# Designing a minibinder for KdsC

The target is the bacterial 3-deoxy-D-manno-octulosonate 8-phosphate phosphatase KdsC.

Target sequence: MQNILAKAARLKLLILDVDGVLTDGRLFFDNQGVEYKCFHARDGHGIKLLRQTGVEVAVISGRKSNSVALRMKNLGITHVYQGHENKIMAFEELIQTLAIDPVQAGHVGDDLLDLPIMSRVGLAIAVEDANFAVKQRAHWCTTLPGGQGAVREVCDLIMQAQGTFAGVLEGYLS

Starting binder sequence: MTVAEKVQIFKEVYEQMFAQFGKNFSEEDKAEQMKKYAEQYEKFVERQKRRERRRRDRRDRRDRR

Backbone model:
């Protein structure tokens, strides 16, 4: 796992899975079949800060959920692909829409469904509690599990690698 | 908040990031991390000193009125 900061420095786009990455992977349903998601506030704050530095954030999820759509809208994320079991097609559309090279994309994943995108991006990241095969193929593994700050950790890593974290921190020290 | 206080917080936040991220870094990545820190630290300190000088100058002018 070499040159992680160099890989992060090139990023113009961070792509996130939802279940097991922005959440801890548990699914909550009520008696009407309404699905709930539990998102971590620190991940949301990290995403907002990262976007303010000019790195685009996108979501590609195999599941479809209104709570995901609402959360991403609240965070200002406009590139949301849901219901895509074949994540490669969504990935290809996304990089074409943004006119970026795959080497300028990062991905955070947790399970085997993520491997195709991870093999194509410039920085492939696994959350701490990801599937073993995913962790072995990732360039870097977070120290925090999915849904427990892993995405915040990634946002902070990218901002450090790009030299933008100091300016963000300074804004809070006035 | 004083320049010294801001600088101390800056150092502490980066040290915690180093301890957290560095757990999974190679020695090459750790070296690059330290290089980026040094660059950002110098720029941060200089900006804080400049801002404090400007605040002091404004206060001094106000106190003479």
């Amino acid at each position: 796992m070499q040159n992680i900061l160099a890989k992060a420095a090139r990023l113009k786009l961070l792509i996130l899975d939802v279940d097991g990455v922005l959440t801890d992977g548990r699914l909550f349903f009520d008696n009407q079949g309404v699905e709930y998601k539990c998102f971590h506030a620190r991940d949301g704050h990290g995403i907002k800060l990262l976007r303010q530095t000019g790195v685009e954030v996108a979501v590609i999820s195999g599941r479809k959920s209104n709570s995901v759509a609402l959360r991403m809208k609240n965070l200002g994320i406009t590139h949301v692909y849901q219901g895509h079991e074949n994540k490669i097609m969504a990935f290809e559309e996304l990089i074409q829409t943004l006119a970026i090279d795959p080497v300028q994309a990062g991905h955070v994943g947790d399970d085997l469904l993520d491997l195709p995108i991870m093999s194509r991006v410039g920085l492939a990241i696994a959350v701490e509690d990801a599937n073993f095969a995913v962790k072995q193929r990732a360039h870097w593994c977070t120290t925090l599990p999915g849904g427990q700050g892993a995405v915040r950790e990634v946002c902070d890593l990218i901002m450090q690698a790009q030299g933008t974290f100091a300016g963000v921190l300074e804004g809070y020290l006035s | 908040m004083t320049v010294a206080e801001k600088v101390q917080i800056f150092k502490e936040v980066y040290e915690q990031m180093f301890a957290q991220f560095g757990k999974n870094f190679s020695e090459e990545d750790k070296a690059e991390q330290m290089k980026k820190y040094a660059e950002q630290y110098e720029k941060f300190v200089e900006r804080q000193k400049r801002r404090e000088r400007r605040r002091r100058d404004r206060r001094d002018r106000r106190d003479r009125r």

All structures and binding outcomes here are computational predictions, and none has been measured.

## 1. E28D/Q33M

In binder helix 2, E28 grazes target N3, and Q33 rests against target L5 and Q160. Is this variant predicted to bind better, worse or the same as the starting design, the first baseline?

About the same, so the baseline stays. D28 makes no lasting contact, while M33 keeps L5 and releases Q160. Preserving the nonpolar contact with L5 may be enough.

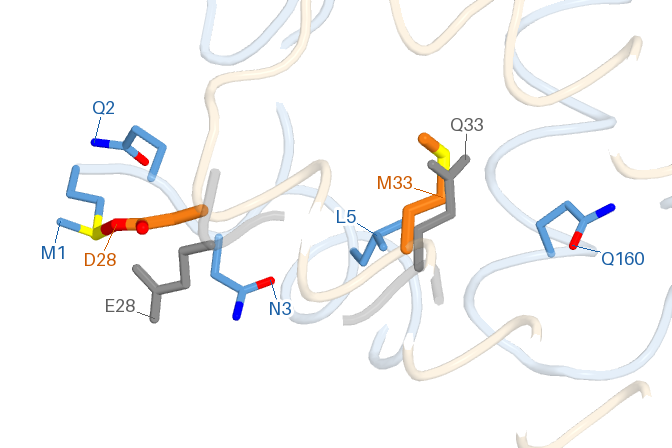
E28D/Q33M near target N3, L5 and Q160, with old side chains gray, new ones orange and target residues blue. Dashes in these pictures mark polar contacts in a single prediction; the description keeps to bonds found in a majority of the models.

## 2. Q20E/S26T/K36R/R51K

Binder Q20 hydrogen-bonds to target T143 and touches E153, while loop residue S26 makes no lasting contact. K36 bonds to the backbone of target A161, and R51 forms a salt bridge with target E170. Do these changes strengthen predicted binding?

No, it weakens, and the baseline stays. R36 and K51 preserve their polar links and T26 remains free, but E20 loses the hydrogen bond. A negative charge near target E153 may also be unfavorable.

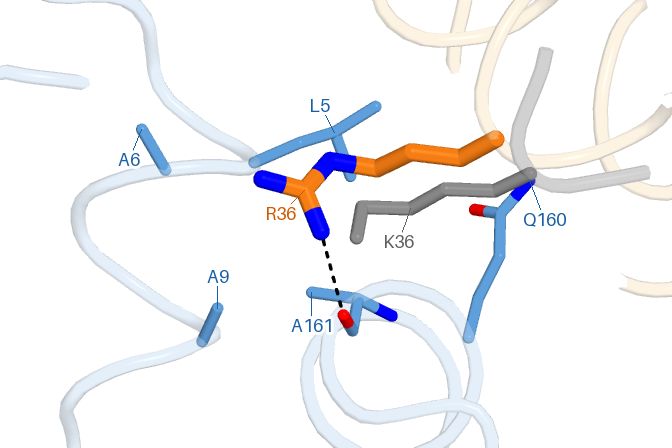
K36R beside target L5, Q160 and A161.

## 3. K6R/Y14F/F18W/F44M

In binder helix 1, K6 touches target L173, Y14 meets F165, and F18 grazes Q160. Binder F44, in helix 2, lies against target E170 and L173. Is this variant modelled as a tighter or looser binder than the baseline?

Looser, so it is dropped. R6 pairs with target E170, F14 shifts to Q160, W18 reaches L5, and M44 meets A166, G167 and E170. Binder M1, R6 and M44 all lack the earlier contacts with target L173, which may outweigh these gains.

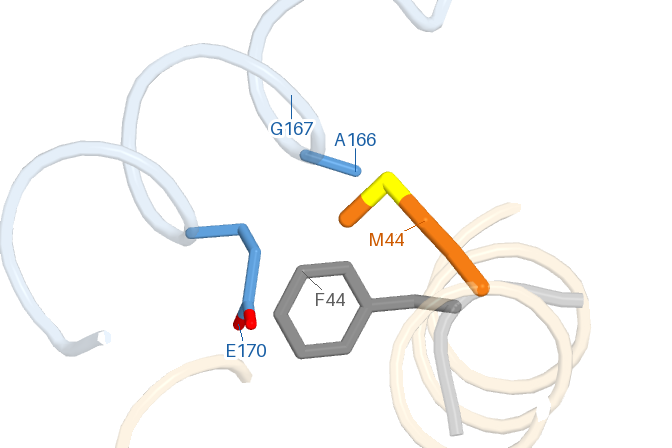
F44M near target A166, G167 and E170, with the old binder laid onto the new pose.

## 4. Q33L/Q40N

Binder Q33 contacts target L5 and Q160, while Q40, further along helix 2, touches G163 and A166. Is this variant expected to bind more tightly than the baseline?

No, less tightly, and the baseline stays. The binder sits differently, with L33 off the target and N40 hydrogen-bonded to the backbone of target Q162. The altered placement may matter more than either side chain.

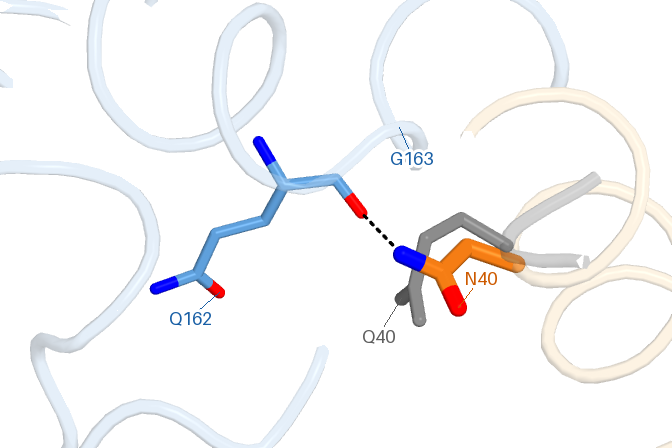
Q40N near target Q162 and G163, with the old binder laid onto the new pose.

## 5. F18Y/F25Q/F44W/R47A

Binder F18 brushes target Q160, and loop residue F25 nestles among I4, L5, W140 and L157. Binder F44 touches target E170 and L173, while R47 pairs with E170. Is the predicted effect beneficial, detrimental or neutral?

Strongly detrimental, so the baseline stays. No reliable complex emerges. Putting polar glutamine in a hydrophobic patch and removing a salt bridge are both plausible causes.

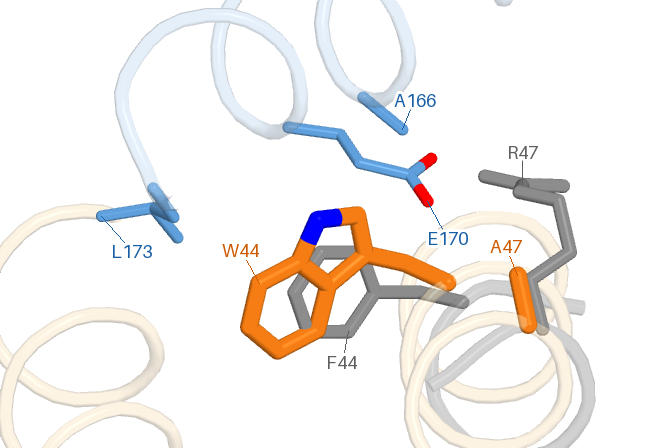
F44W/R47A near target A166, E170 and L173, with the variant laid onto the earlier pose.

## 6. M17Q/Q33L

Binder M17, in helix 1, leans on target F165, and Q33 touches L5 and Q160. Do these changes affect predicted binding?

They seem to: it improves greatly, and this variant becomes the baseline. Q17 keeps F165 and hydrogen-bonds to target D156 and Q160, while L33 meets L5. Glutamine offers methionine's reach with a polar tip, which probably suits this mixed surface. Q33L also appears in the weaker variant 4, so its effect may depend on its partners.

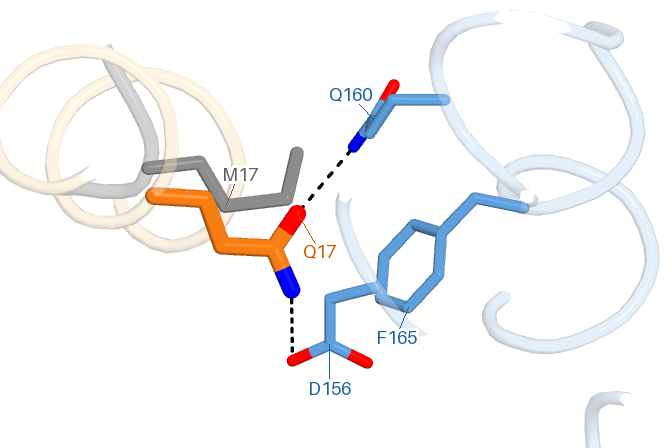
M17Q beside target D156, Q160 and F165.

## 7. F10L/F21W/Y37L/Q40N

Binder F10 touches target L169, and F21 lies across E153, D156, L157 and Q160. Binder Y37 has no lasting partner, and Q40 only skims target G163 and A166. Is predicted binding better, worse or the same?

Better, and all four changes enter the baseline. L10 adds target A166, W21 covers the same residues as before, L37 reaches Q160, and N40 hydrogen-bonds to Q160's backbone and side chain. Closer engagement of Q160 may compensate for binder Q17 losing target D156.

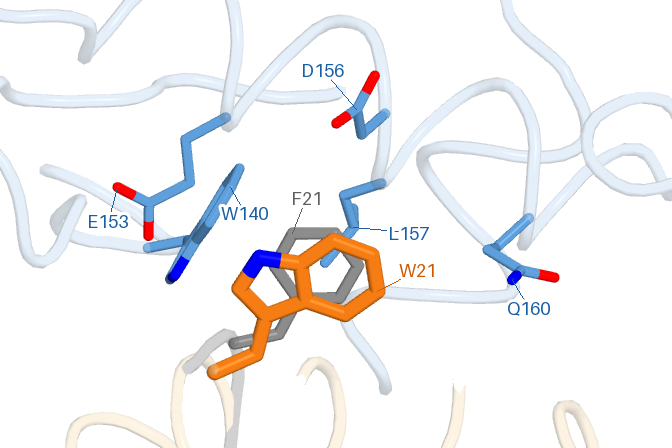
F21W among target W140, E153, D156, L157 and Q160.

## 8. Y14F/L33A/L37F/R47L

Binder Y14 contacts target Q160 and F165, L33 meets L5, L37 meets Q160, and R47 pairs with E170. Do these changes bring stronger predicted binding?

No, it weakens sharply, and the baseline stays. F14 and A33 scarcely reach the target, while F37 and L47 disengage. Alanine is probably too short to cover target L5, and leucine cannot form a salt bridge.

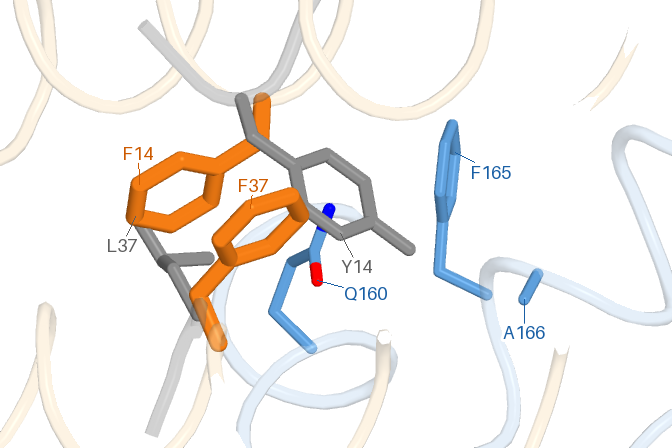
Y14F/L37F near target Q160, F165 and A166.

## 9. L10M/V13A/K36Y/R51H

Binder L10 touches target A166 and L169, V13 touches F165, K36 meets L5 and A161, and R51 pairs with E170. Is the variant predicted to be tighter or looser than the baseline?

Much looser, so it is dropped. Its placement is too uncertain to read contacts. Alanine offers target F165 less surface, and the shorter, mostly uncharged histidine may replace arginine poorly.

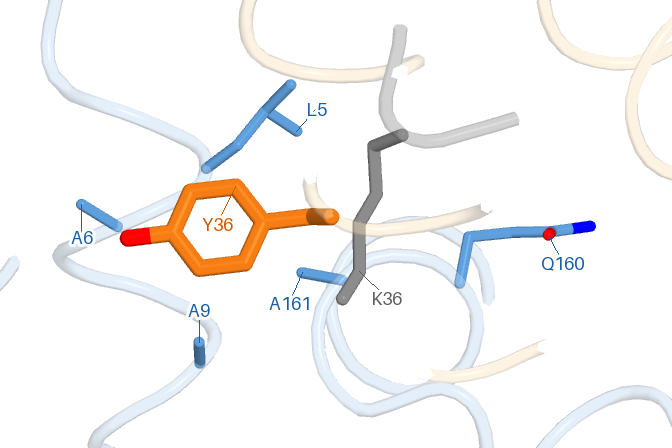
K36Y near target L5, Q160 and A161.

## 10. F25Y/D29L/E32Y/Q48N

Binder F25 contacts target I4, W140 and L157. D29 touches target N3 and bonds to I4's backbone, E32 touches N3, and Q48 hydrogen-bonds to E170. Is this variant expected to bind more tightly?

No, far less tightly, and the baseline stays. Y25 and L29 move to target M1, Y32 meets L5 and Q160's backbone, and N48 loses E170. Binder N24 also loses its bonds to target C141 and T142, suggesting that the region around the binder's loop is dislodged.

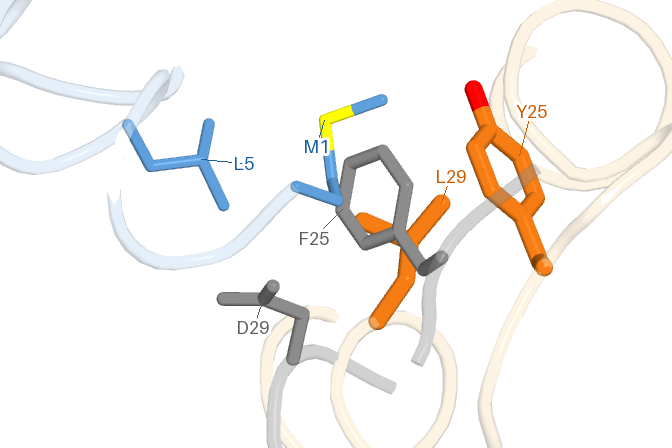
F25Y/D29L near target M1 and L5, with the old binder laid onto the new pose.

## 11. M1T/I9W/Q17M/F44K

Binder M1 and I9 rest on target L173, Q17 hydrogen-bonds to Q160, and F44 covers A166 and E170. Are these changes predicted to be beneficial, detrimental or neutral?

Highly detrimental, leaving the baseline in place. The complex cannot be modelled reliably. Methionine cannot reproduce Q17's hydrogen bond, and lysine lacks F44's flat face, though either change near target L173 could also contribute.

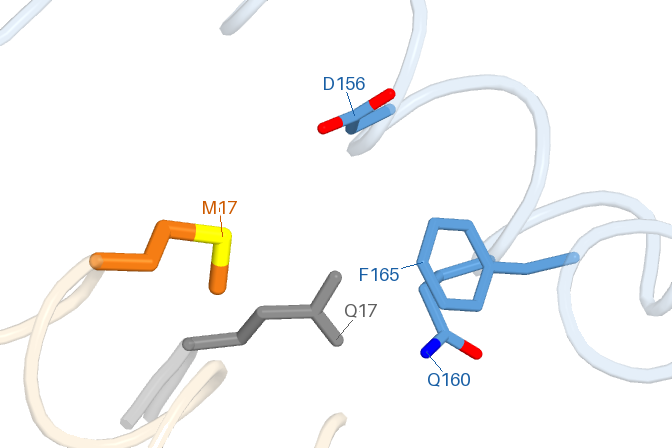
Q17M near target D156, Q160 and F165, with the variant laid onto the earlier pose.

## 12. K6I/N24Q/E32M/R47M

Binder K6 and R47 form salt bridges with target E170, and K6 also touches L173. Binder N24 bonds to the backbone of target C141 and T142, while E32 touches N3. Does predicted binding respond to these changes?

It seems to, falling steeply, so the baseline stays. No dependable binding position appears. Two positive partners for target E170 are gone, and glutamine may be too long for N24's backbone bonds.

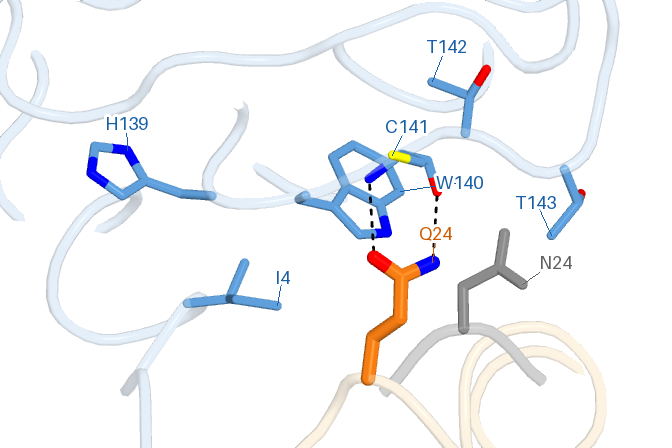
N24Q near target W140, C141, T142 and T143.

## 13. Y14F/D29E/E32Q/F44Y

Binder Y14 touches target Q160 and F165, D29 holds N3 and I4, E32 meets N3, and F44 covers A166 and E170. Is predicted binding better, worse or the same?

About the same, and the baseline stays. F14 and Y44 keep their partners, E29 touches target I4 without the hydrogen bond, and Q32 grazes N3 and L5. Retaining both rings and the acid probably preserves enough of the fit.

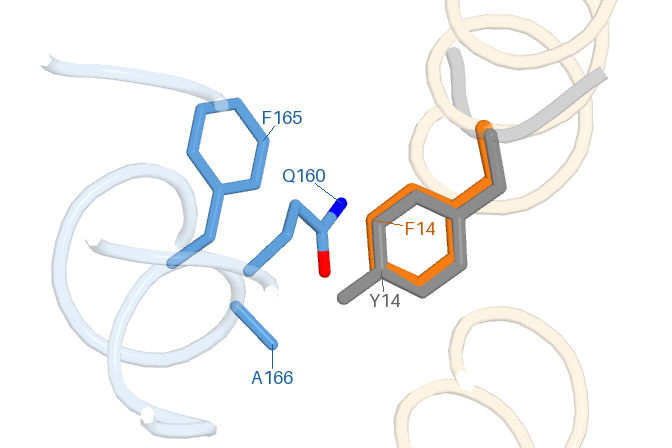
Y14F beside target Q160, F165 and A166.

## 14. E32Q/F44R

Binder E32 touches target N3, and F44 lies against A166 and E170. Does this pair strengthen predicted binding?

No, it weakens greatly, so the pair is dropped. The binder has no trustworthy placement. Since variant 13 tolerates E32Q, F44R is the likelier cause. Position 44 may need a ring more than a charge complementary to target E170.

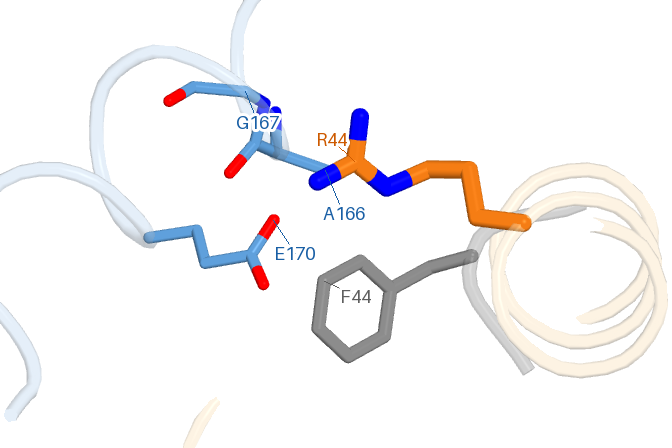
F44R near target A166, G167 and E170, with the variant laid onto the earlier pose.

## 15. Q17D/Q20M/D29S/L37I

Binder Q17, Q20 and D29 hydrogen-bond to target Q160, T143 and I4 respectively, and L37 touches Q160. Is the variant modelled as tighter or looser?

Far looser, and the baseline stays. No convincing complex forms. Three hydrogen-bonding side chains change together, and D17 may also be repelled by target D156.

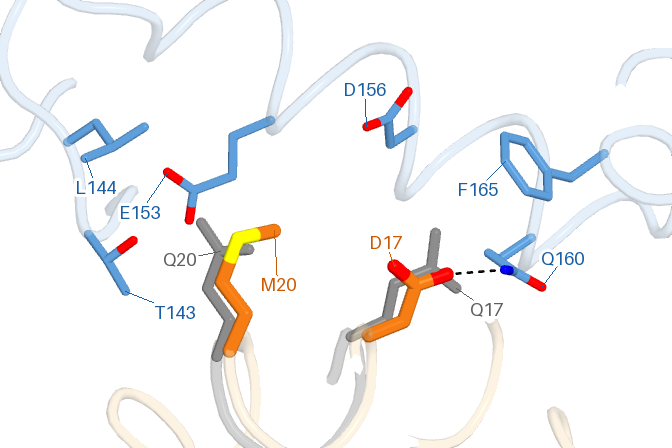
Q17D/Q20M near target T143, E153, D156 and Q160.

## 16. Y14Q/F25M/K36V/E46A

Binder Y14 meets target Q160 and F165, F25 contacts I4, W140 and L157, and K36 touches L5 and A161. Binder E46 has no lasting partner. Is this variant predicted to bind more tightly?

Yes, and it becomes the baseline. Q14 only brushes target Q160, M25 keeps I4 and W140, V36 keeps L5, and A46 stays free. Binder L10 gains target F165, while W21 gains contact and a hydrogen bond with W140. Smaller side chains may let these neighbors settle closer, though no single change can be credited.

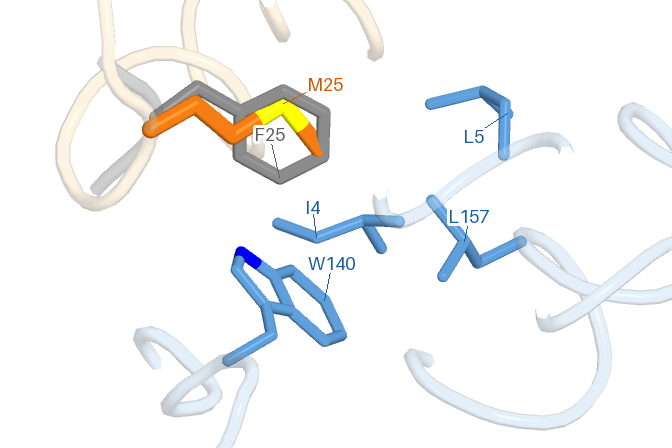
F25M among target I4, L5, W140 and L157.

## 17. D29L/E32R/L33E/R51I

Binder D29 holds target N3 and I4, E32 touches N3 and L5, L33 meets L5, and R51 pairs with E170. Is the predicted effect beneficial, detrimental or neutral?

Severely detrimental, so the baseline stays. The model cannot place the binder with confidence. The changes remove side chains that supply a hydrogen bond and a salt bridge, and put a charge beside hydrophobic target L5, any of which could hurt.

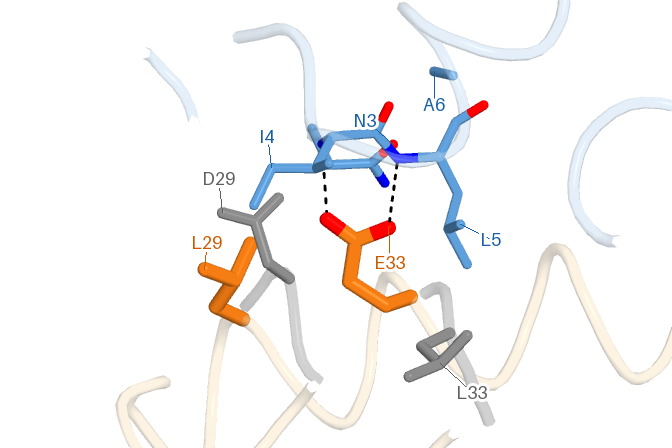
D29L/L33E near target N3, I4, L5 and A6.

## What KdsC wants from a binder

Variant 16 is the best overall, carrying the changes from variants 6 and 7 as well as its own. It has a confidently modelled interface and is predicted to bind far better than the start.

Final binder sequence: MTVAEKVQILKEVQEQQFAQWGKNMSEEDKAELMKVLAENYEKFVARQKRRERRRRDRRDRRDRR

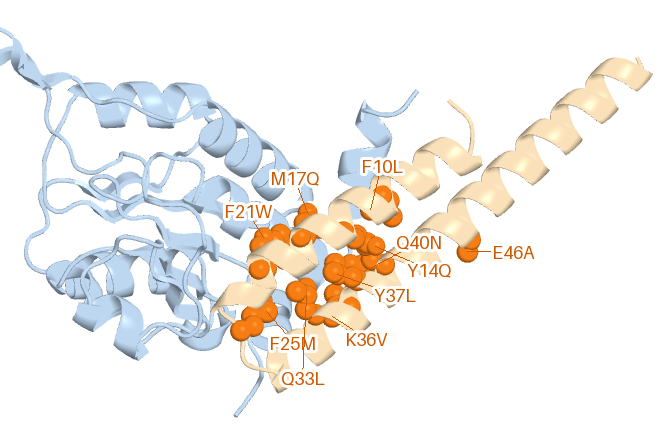
The final complex, with the target pale blue, the binder pale orange and side chains that differ from the start as orange spheres.

The predictions favor nonpolar cover for the target's hydrophobic patches. Binder M1, I9, L10 and V13 line target F165, L169 and L173. Binder W21 and M25 cover target I4, W140 and L157, while L33 and V36 meet L5. An aromatic ring, phenylalanine or tyrosine, suits binder position 44.

They also favor well-placed polar groups. Binder Q17 and N40 bond to target Q160, with L37 alongside. Binder Q20 and N24 hold target C141 to T143, an acid at binder 29 meets target I4, and binder Q48 and R51 engage target E170.

Most changes come in groups, so the cautions are inferences. The predictions disfavor acids at binder positions 17, 20 and 33, polar groups at 25, positive charge at 44, and loss of the acid at 29. Every variant replacing binder R47 or R51 also fares worse, although R47 makes no lasting contact in the final model.